# Fitting a nanobody to a zeta toxin family protein

How can a binder grip a surface where greasy and charged groups sit side by side? The target, a zeta toxin family protein from Actinomycetes, presents a helix, several strands and neighboring loops, with nonpolar side chains interspersed among acids, histidines and exposed backbone. Covering nonpolar surface generally helps binding, but a polar group taken out of water needs a new partner.

Target sequence: MPLLHLLAGPNGAGKSSYVRDVLAPATDLPFINAGEIAAAQWPEAQVEHAYEAARIAEAQRRERMAAGDSFISETVFSHPSKIRLVSDASDAGYLVHLHVIMVPVDLSVQRVLERVRRGGHDVPEKKIRERFERPWKNIASAIPLADVTEVFDNGSARSPFRLCATYQHGAPVGTPSYPAWTPGEMGA

Starting nanobody (VHH): QVQLAESGGGLVQAGGSLRLSCAASGRTSDLLGMGWFRQAPGKERDFVAGISRSGVLAYYADSVKGRFTITRDNYKNTLYLQMDSLKPEDTAVYYCKGIYYNPRTGRAEEVWGQGTLVTVSS

Folding the sequences together gives this model.
Amino acid sequence: MPLLHLLAGPNGAGKSSYVRDVLAPATDLPFINAGEIAAAQWPEAQVEHAYEAARIAEAQRRERMAAGDSFISETVFSHPSKIRLVSDASDAGYLVHLHVIMVPVDLSVQRVLERVRRGGHDVPEKKIRERFERPWKNIASAIPLADVTEVFDNGSARSPFRLCATYQHGAPVGTPSYPAWTPGEMGA
Amino acid sequence: QVQLAESGGGLVQAGGSLRLSCAASGRTSDLLGMGWFRQAPGKERDFVAGISRSGVLAYYADSVKGRFTITRDNYKNTLYLQMDSLKPEDTAVYYCKGIYYNPRTGRAEEVWGQGTLVTVSS
């Protein structure tokens, strides 16, 4: 049975760091990521080609699923259509392991602002905060559809990626230890 | 500051079974992941099995699916590999790998055990 590792969470949460530092080395699986595609194919025009990179990533995911190959992917879950990514993988015979990376909103905003400013762009902070709030309802809706969900608190540099909740087919396993700042949609 | 020690290797006939253990010691609260790898003579080190952070989901290389079982005892900080229906091609040095957070460097780092030899005779 092929396995999909799906990383979920807002920009600035640490999804790519978790994959590169922990998940890919532990599983020896390929990571399909639109940001990495954009950086590789358009190193000086990544923002201009973000939509194209996302289409390439989607095509690569479809190709892997058609072949029955295990892989790692990520999404912010900003749009409800990303819930279908979980159900589509399940319908294709995948075990879906959802990894949710949580970060306090202020830290996410800080990290996003630093990245935008390095790229020579200026995006209003209010817009970044609005985008931060979008994914949590969709993530919560995806949890019952995944085979296993592990939720991580990435709010502390001293204890990164702290496992704070586990779900099996949407049912909690053990006692959750959600931080006080957990988005309400996550059922804290 | 995390140490891993494998045990349980040995010589076994084809069709036999072995159980490998990997005991973690030191700052085990910093462990982010653990798994089993193997290296046959003259070959690269290959993934065998991994386990999720909660221990609920296990992952296997295709060559060992249905024959090997990975488990974790969180009280003992010990990772196990139950190997059944062993074949001569399973002959290798088996390594436990850990990924831990090093607070001094602020980085995730790899740690490996010393390895334990498994020899499967026909």
């Amino acid at each position: 049975m092929p396995l999909l590792h799906l990383l979920a969470g807002p920009n600035g949460a640490g999804k790519s760091s978790y994959v590169r530092d922990v998940l890919a080395p532990a599983t020896d699986l390929p990571f399909i990521n639109a940001g990495e595609i954009a950086a590789a194919q358009w190193p000086e025009a990544q923002v201009e080609h973000a939509y194209e990179a996302a289409r390439i990533a989607e095509a690569q995911r479809r190709e892997r699923m058609a072949a029955g190959d295990s892989f790692i992917s990520e999404t912010v879950f900003s749009h409800p259509s990303k819930i279908r990514l979980v159900s589509d993988a399940s319908d294709a015979g995948y075990l879906v392991h959802l990894h949710v990376i949580m970060v306090p909103v202020d830290l996410s905003v800080q990290r996003v602002l630093e990245r935008v400013r390095r790229g020579g762009h200026d995006v209003p902070e209010k817009k970044i905060r609005e985008r931060f709030e979008r994914p949590w309802k969709n993530i919560a809706s995806a949890i019952p559809l995944a085979d296993v969900t592990e939720v991580f608190d990435n709010g502390s540099a001293r204890s990164p990626f702290r496992l704070c909740a586990t779900y099996q087919h949407g049912a909690p396993v053990g006692t959750p230890s959600y931080p006080a700042w957990t988005p309400g949609e996550m059922g804290a | 500051q995390v140490q891993l020690a494998e045990s349980g290797g040995g010589l076994v006939q084809a069709g036999g079974s072995l159980r490998l253990s990997c005991a973690a010691s030191g700052r085990t609260s910093d462990l982010l992941g653990m798994g089993w790898f193997r290296q046959a003579p003259g070959k690269e080190r290959d993934f065998v099995a991994g386990i999720s952070r909660s221990g609920v989901l296990a992952y296997y290389a295709d060559s060992v699916k249905g024959r090997f079982t990975i488990t974790r005892d969180n009280y003992k900080n010990t990772l196990y590999l139950q190997m059944d229906s062993l074949k001569p091609e399973d002959t290798a040095v088996y390594y436990c790998k850990g990924i831990y957070y090093n607070p001094r460097t602020g980085r995730a780092e790899e740690v490996w055990g010393q390895g334990t030899l498994v020899t499967v005779s026909s």

The structures and binding effects described here come from computer prediction, and none has been measured. Each design changes the template, the best binder sequence so far, and is compared with it. Residues are numbered sequentially along each chain, without an antibody numbering scheme. CDR1, CDR2 and CDR3 are the nanobody's binding loops.

## 1. Tyr101 to Phe and Arg104 to Ser

Problem: In the binder's CDR3, Tyr101 rests on target Pro160 and hydrogen-bonds to the backbone of target Ala157, while Arg104 has no lasting contact. With Phe and Ser in their places, does predicted binding go up, go down or stay flat?

Solution: Up, and both changes enter the template. Phe101 gives up the hydrogen bond but stays on Pro160, and Ser104 remains uninvolved. The ring may matter more than its hydroxyl, though this design alone cannot credit either change.

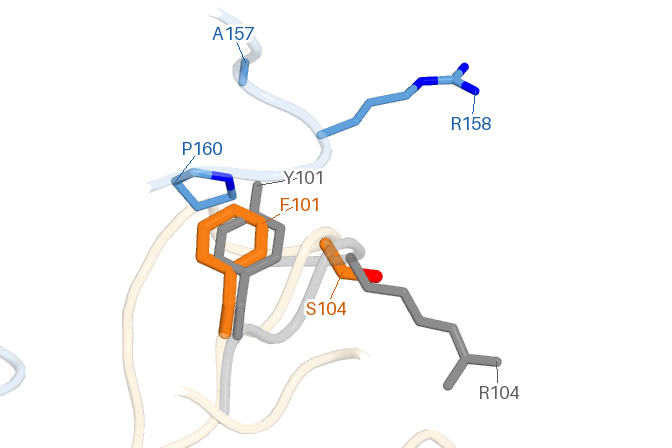
Tyr101 to Phe and Arg104 to Ser, shown with target Ala157, Arg158 and Pro160; old side chains are gray, new ones orange and target residues blue. Throughout, dashed lines are the polar contacts of just the one model drawn; the discussion ignores those that don't recur across predictions.

## 2. Glu110 to Gln

Problem: Glu110 in CDR3 only grazes target Pro25. Is changing it to Gln bad news for predicted binding?

Solution: No, good news: predicted binding rises, and Gln110 joins the template. It still just grazes Pro25, while binder Ile99 regains its starting contacts with target Pro25 and Ala26. Removing a charge beside this nonpolar patch may help.

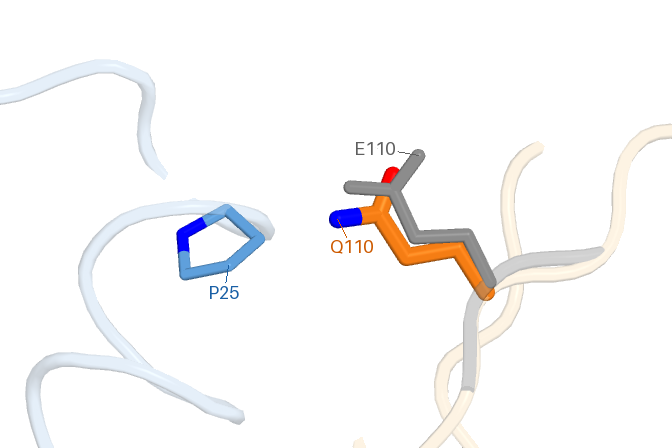
Glu110 to Gln beside target Pro25.

## 3. Tyr59 to Met and Ala108 to Tyr

Problem: Tyr59 in CDR2 lies against target Leu3, His5 and Thr27, and Ala108 in CDR3 touches target Asp21. Is the Met59, Tyr108 variant predicted to be a poorer binder than the template?

Solution: Yes, much poorer. Met59 keeps the same neighbors, and Tyr108 adds target Val22, Pro160 and Phe161. The contacts do not explain the drop, and neither change can be singled out.

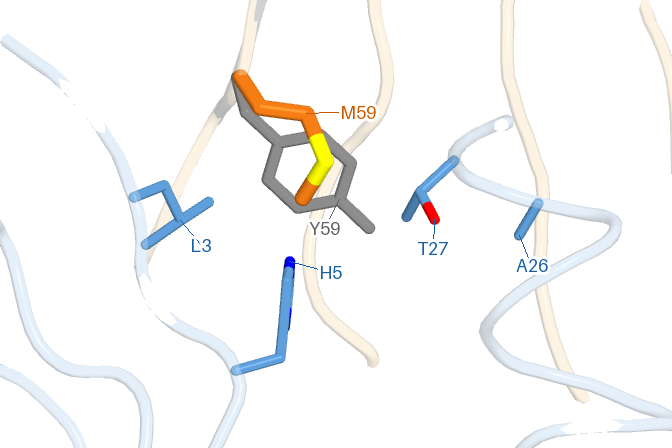
Tyr59 to Met with target Leu3, His5, Ala26 and Thr27.

## 4. Phe101 to Tyr

Problem: Phe101 sits on target Pro160. With Tyr restored, is predicted binding up, down or flat?

Solution: Down, so Phe stays. The hydrogen bond to the target's Ala157 backbone returns, but perhaps does not repay the cost of taking the hydroxyl out of water. This suggests that Phe101 contributed to the gain in design 1.

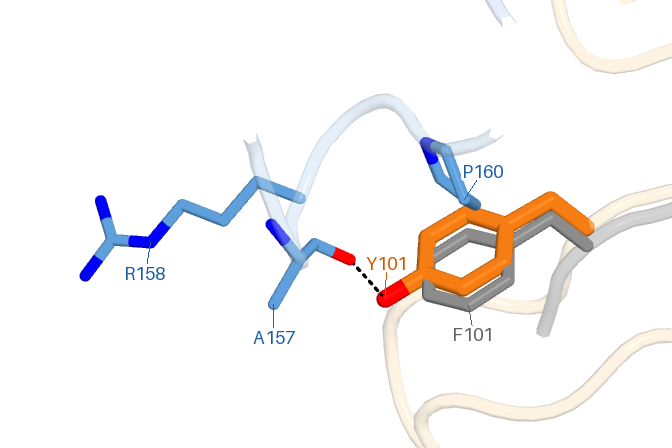
Phe101 to Tyr near target Ala157, Arg158 and Pro160.

## 5. Leu57 to Asp

Problem: Leu57 in CDR2 nestles against Leu95, His97 and Val148 on the target's strands. Is Asp here bad news for predicted binding?

Solution: Yes, predicted binding suffers badly, and the binder can no longer be placed reliably. Burying a carboxylate against this largely nonpolar patch is probably costly.

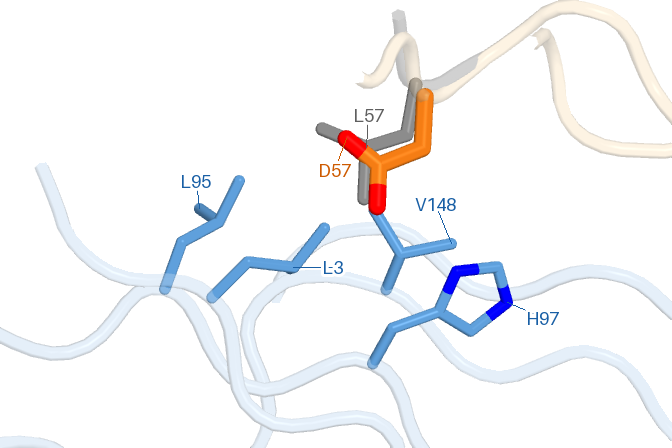
Leu57 to Asp with target Leu3, Leu95, His97 and Val148.

## 6. Pro103 to Trp

Problem: Pro103 in CDR3 makes no consistent contact with the target. Is the Trp variant expected to bind more poorly than the template?

Solution: Yes, far more poorly, although Trp103 reaches target Ala157 and Arg158. Proline restricts the backbone, so it may be holding CDR3 in a useful shape.

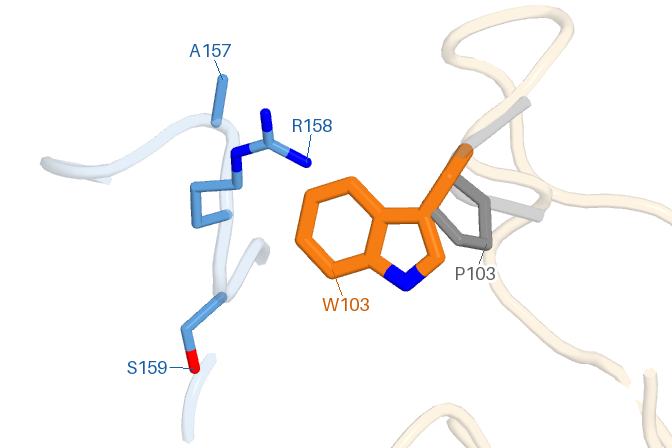
Pro103 to Trp near target Ala157, Arg158 and Ser159.

## 7. Arg53 to Ile

Problem: Arg53 in CDR2 lies on target Phe152 and hydrogen-bonds to the backbone of target Phe161, while its own backbone bonds to target Glu150. With Ile, is predicted binding up, down or flat?

Solution: Sharply down. Ile53 touches target Phe152 and Leu163, but the hydrogen bonds vanish. The position seems to need arginine's reach and polar tip as well as a nonpolar stem.

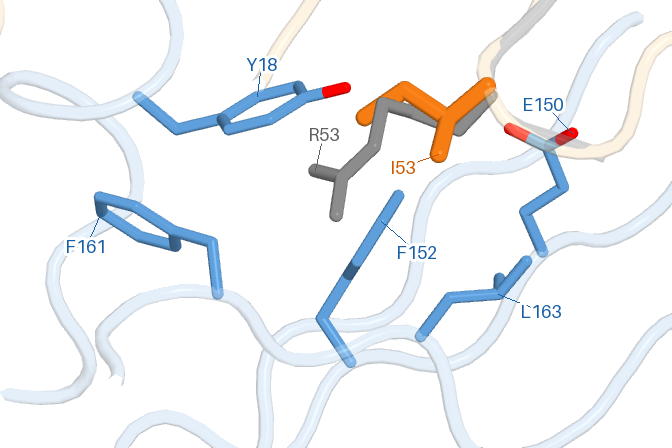
Arg53 to Ile with target Glu150, Phe152, Phe161 and Leu163.

## 8. Leu57 to His

Problem: Leu57 covers target Leu95, His97 and Val148. Is His in its place bad news for predicted binding?

Solution: Yes, predicted binding suffers greatly. His57 keeps Leu95 and Val148 but loses target His97. A flat, polar ring likely suits this patch less well than a branched hydrocarbon.

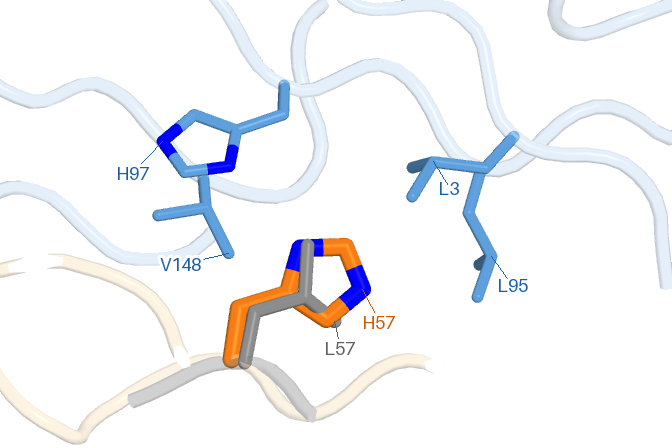
Leu57 to His with target Leu3, Leu95, His97 and Val148.

## 9. Asp30 to Tyr and Val56 to Leu

Problem: Asp30 in CDR1 has no stable partner on the target, and Val56 in CDR2 touches target Val148 and Gln168. Is the Tyr30, Leu56 variant predicted to be a poorer binder than the template?

Solution: Yes, a poorer binder. Tyr30 brushes target Arg158, Leu56 trades Gln168 for target Thr166 and Val173, and binder Ile99 slips off target Pro25 and Ala26. Either larger side chain could be responsible.

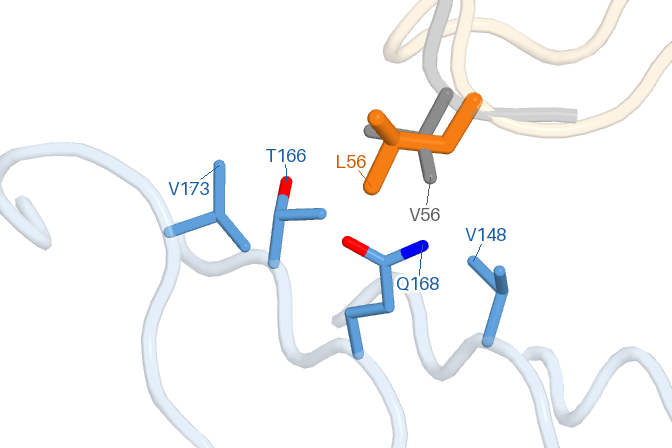
Val56 to Leu with target Val148, Thr166, Gln168 and Val173.

## 10. Leu32 to Tyr

Problem: Leu32 in CDR1 meets Val22 on the target's helix. With Tyr, is predicted binding up, down or flat?

Solution: Far down. Tyr32 leaves Val22, touching target Phe161 and hydrogen-bonding to the backbone of target Pro160. Binder Phe101 picks up Val22 and Phe161, but binder Arg53 loses its bond to the Phe161 backbone. The larger ring apparently disturbs its neighbors.

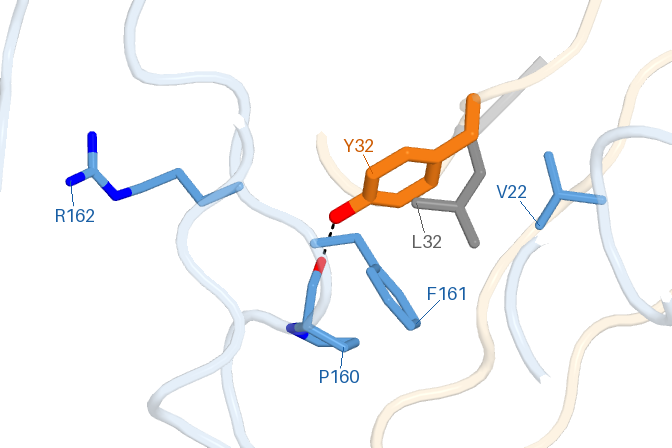
Leu32 to Tyr with target Val22, Pro160, Phe161 and Arg162.

## 11. Arg53 to Gln and Leu57 to Ala

Problem: Arg53 links target Glu150, Phe152 and Phe161, while Leu57 covers target Leu95, His97 and Val148. Is shortening them to Gln and Ala bad news for predicted binding?

Solution: Yes, very bad news. Gln53 keeps Glu150 and Phe152 but misses the Phe161 backbone, and Ala57 retains only Val148. Both may be too short, though their effects cannot be separated.

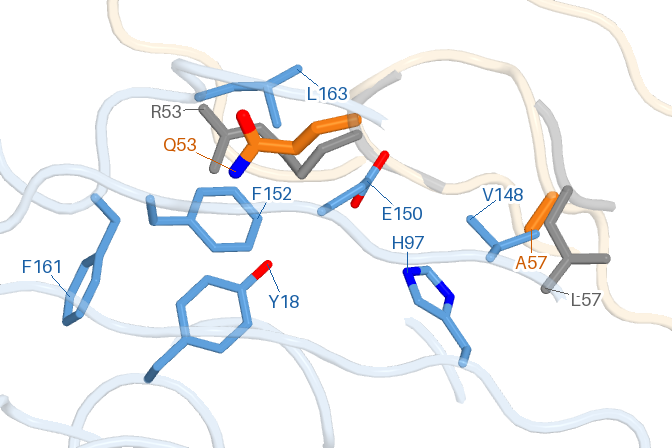
Arg53 to Gln and Leu57 to Ala with target His97, Val148, Glu150, Phe152 and Phe161.

## 12. Ser52 to Tyr

Problem: Ser52 in CDR2 hydrogen-bonds to target Glu150. Is the Tyr variant expected to be a poorer binder than the template?

Solution: Yes, much poorer, and no trustworthy bound arrangement emerges. Tyr also has a hydroxyl, but carries it on a ring that probably does not fit here.

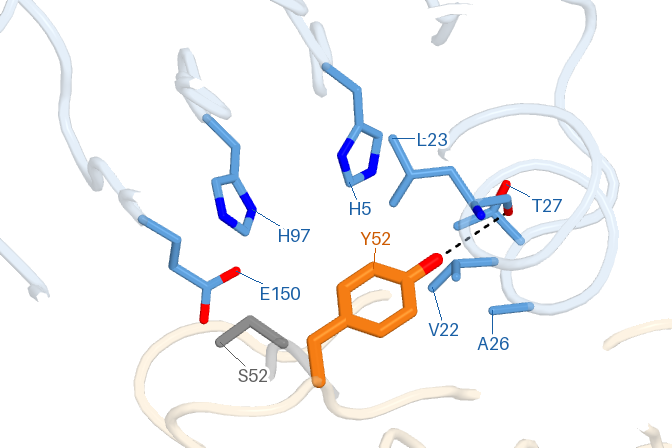
Ser52 to Tyr with target His5, Val22, Thr27, His97 and Glu150.

## 13. Phe101 to Gln

Problem: Phe101 lays its ring on target Pro160. With Gln, is predicted binding up, down or flat?

Solution: Steeply down. Gln101 still touches Pro160, while binder Ile99 loses target Ala26. Together with the Tyr result, this suggests that the proline is best matched by a wholly nonpolar ring.

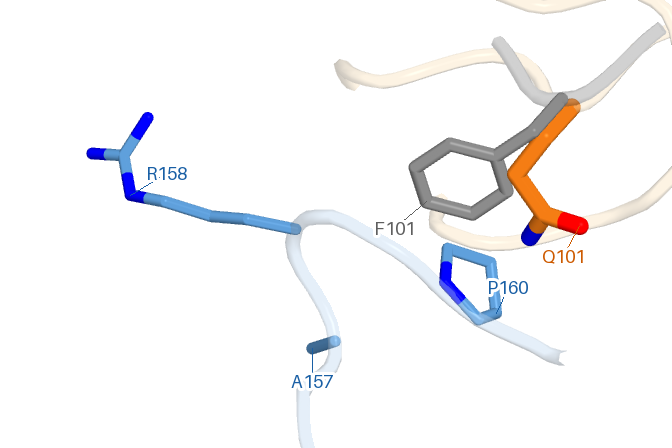
Phe101 to Gln near target Ala157, Arg158 and Pro160.

## 14. Asp30 to Gly

Problem: Asp30 has no regular contact with the target. Is changing it to Gly bad news for predicted binding?

Solution: No, it is neutral news, and the template keeps Asp. Gly30 makes no lasting contact either. Binder Ile99 loses target Pro25 and Ala26 here too, so that loss alone seems a weak explanation for other declines.

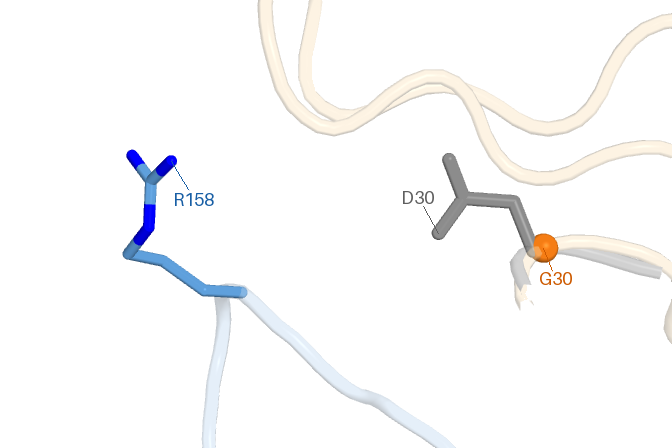
Asp30 to Gly with target Arg158.

## 15. Ser54 to Arg

Problem: Ser54 in CDR2 hydrogen-bonds to target Glu150 through both backbone and side chain, and touches target Thr166. Is the Arg variant predicted to be a poorer binder than the template?

Solution: Yes, far poorer. Arg54 forms no salt bridge with Glu150, instead bonding to Thr166 and touching target Val173. Binder Ser52 also loses Glu150. The long side chain seems to break up a network that depends on small residues.

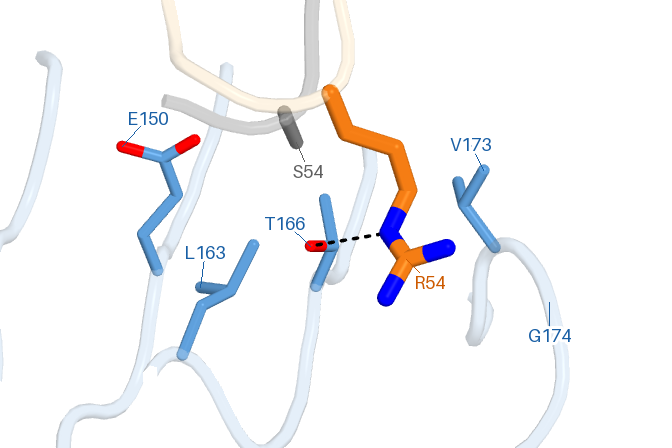
Ser54 to Arg with target Glu150, Leu163, Thr166 and Val173.

## 16. Gly33 to Ala

Problem: Gly33 in CDR1 has no persistent target contact. With Ala, is predicted binding up, down or flat?

Solution: Up, and Ala33 enters the template. It lightly touches target Val22 and Ala26, while the binder's framework residue Phe37 gains contact with target Asp28. The methyl group may fill a small gap or steady the backbone.

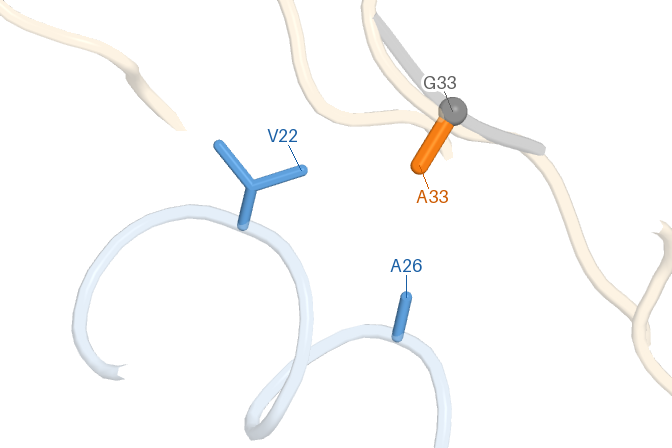
Gly33 to Ala beside target Val22 and Ala26.

## 17. Ile99 to Phe

Problem: Ile99 in CDR3 fits against target Val22, Pro25 and Ala26. Is Phe here bad news for predicted binding?

Solution: Yes, predicted binding suffers heavily. Phe99 keeps those neighbors, but binder Phe37 and Phe47 both lose target Asp28, and Phe47 also loses target Thr27. The ring may wedge the framework away from the target.

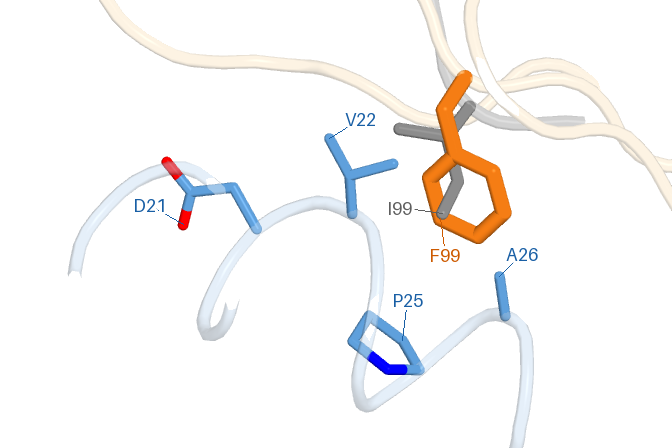
Ile99 to Phe with target Asp21, Val22, Pro25 and Ala26.

## 18. Leu32 to Gly and Lys97 to Arg

Problem: Leu32 touches target Val22, and Lys97 in CDR3 hydrogen-bonds to the backbone of target Pro25. Is the Gly32, Arg97 variant expected to be a poorer binder than the template?

Solution: Yes, far poorer, with no dependable placement on the target. Gly removes a nonpolar side chain and Arg brings a bulkier charged tip. Either or both could spoil the fit.

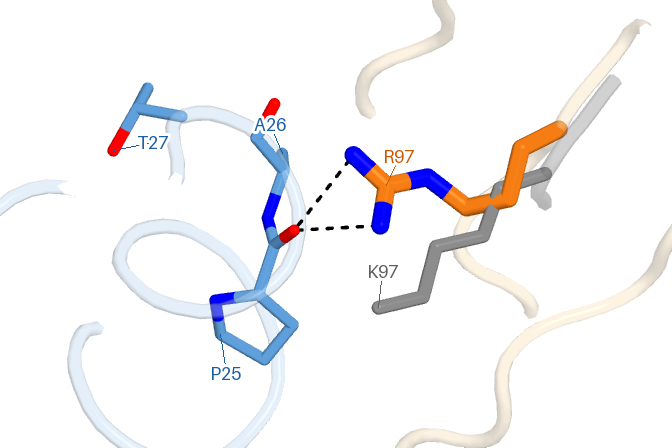
Lys97 to Arg with target Pro25, Ala26 and Thr27.

## What this target wants from a binder

The best is design 16, which carries Gly33 to Ala, Tyr101 to Phe, Arg104 to Ser and Glu110 to Gln. Its interface is modelled with confidence, and its predicted binding is far better than that of the starting nanobody.

Final sequence: QVQLAESGGGLVQAGGSLRLSCAASGRTSDLLAMGWFRQAPGKERDFVAGISRSGVLAYYADSVKGRFTITRDNYKNTLYLQMDSLKPEDTAVYYCKGIYFNPSTGRAEQVWGQGTLVTVSS

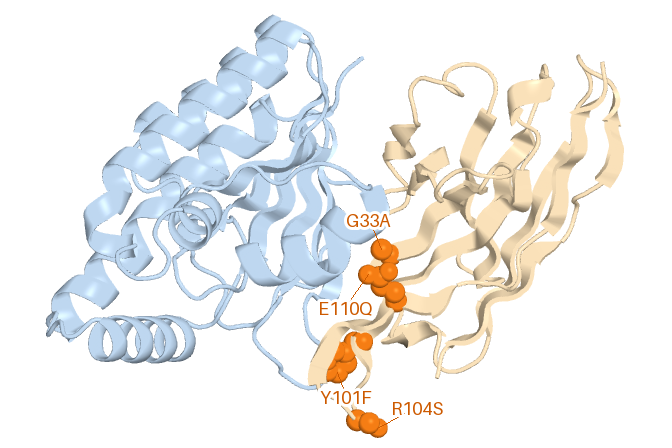
The whole final complex, with the target pale blue, the binder pale orange and side chains that differ from the start as orange spheres.

Along the target's strands, the predictions favor small hydrogen-bonding residues at binder positions 52 and 54, where serines hold target Glu150. They favor Arg53, which lies over target Phe152 and reaches the target's Phe161 backbone, and nonpolar Leu57 against target His97 and Val148. Binder Val56 and Tyr59 extend this surface, though neither is tested alone.

At the target's helix, the predictions favor modest aliphatic side chains, with binder Leu32, Ala33 and Ile99 around target Val22, and neutral Gln110 near target Pro25. Binder Lys97 bonds to the Pro25 backbone, and framework Phe37 and Phe47 meet target Asp28. By the target's Pro160 loop, they favor a nonpolar ring at binder position 101 and keeping binder Pro103.

The predictions argue against polar side chains at binder positions 57 and 101, against shortening Arg53, and against added bulk at 32, 52, 54 and 99. A new contact is a poor guide by itself, since several designs gain one and still lose predicted binding.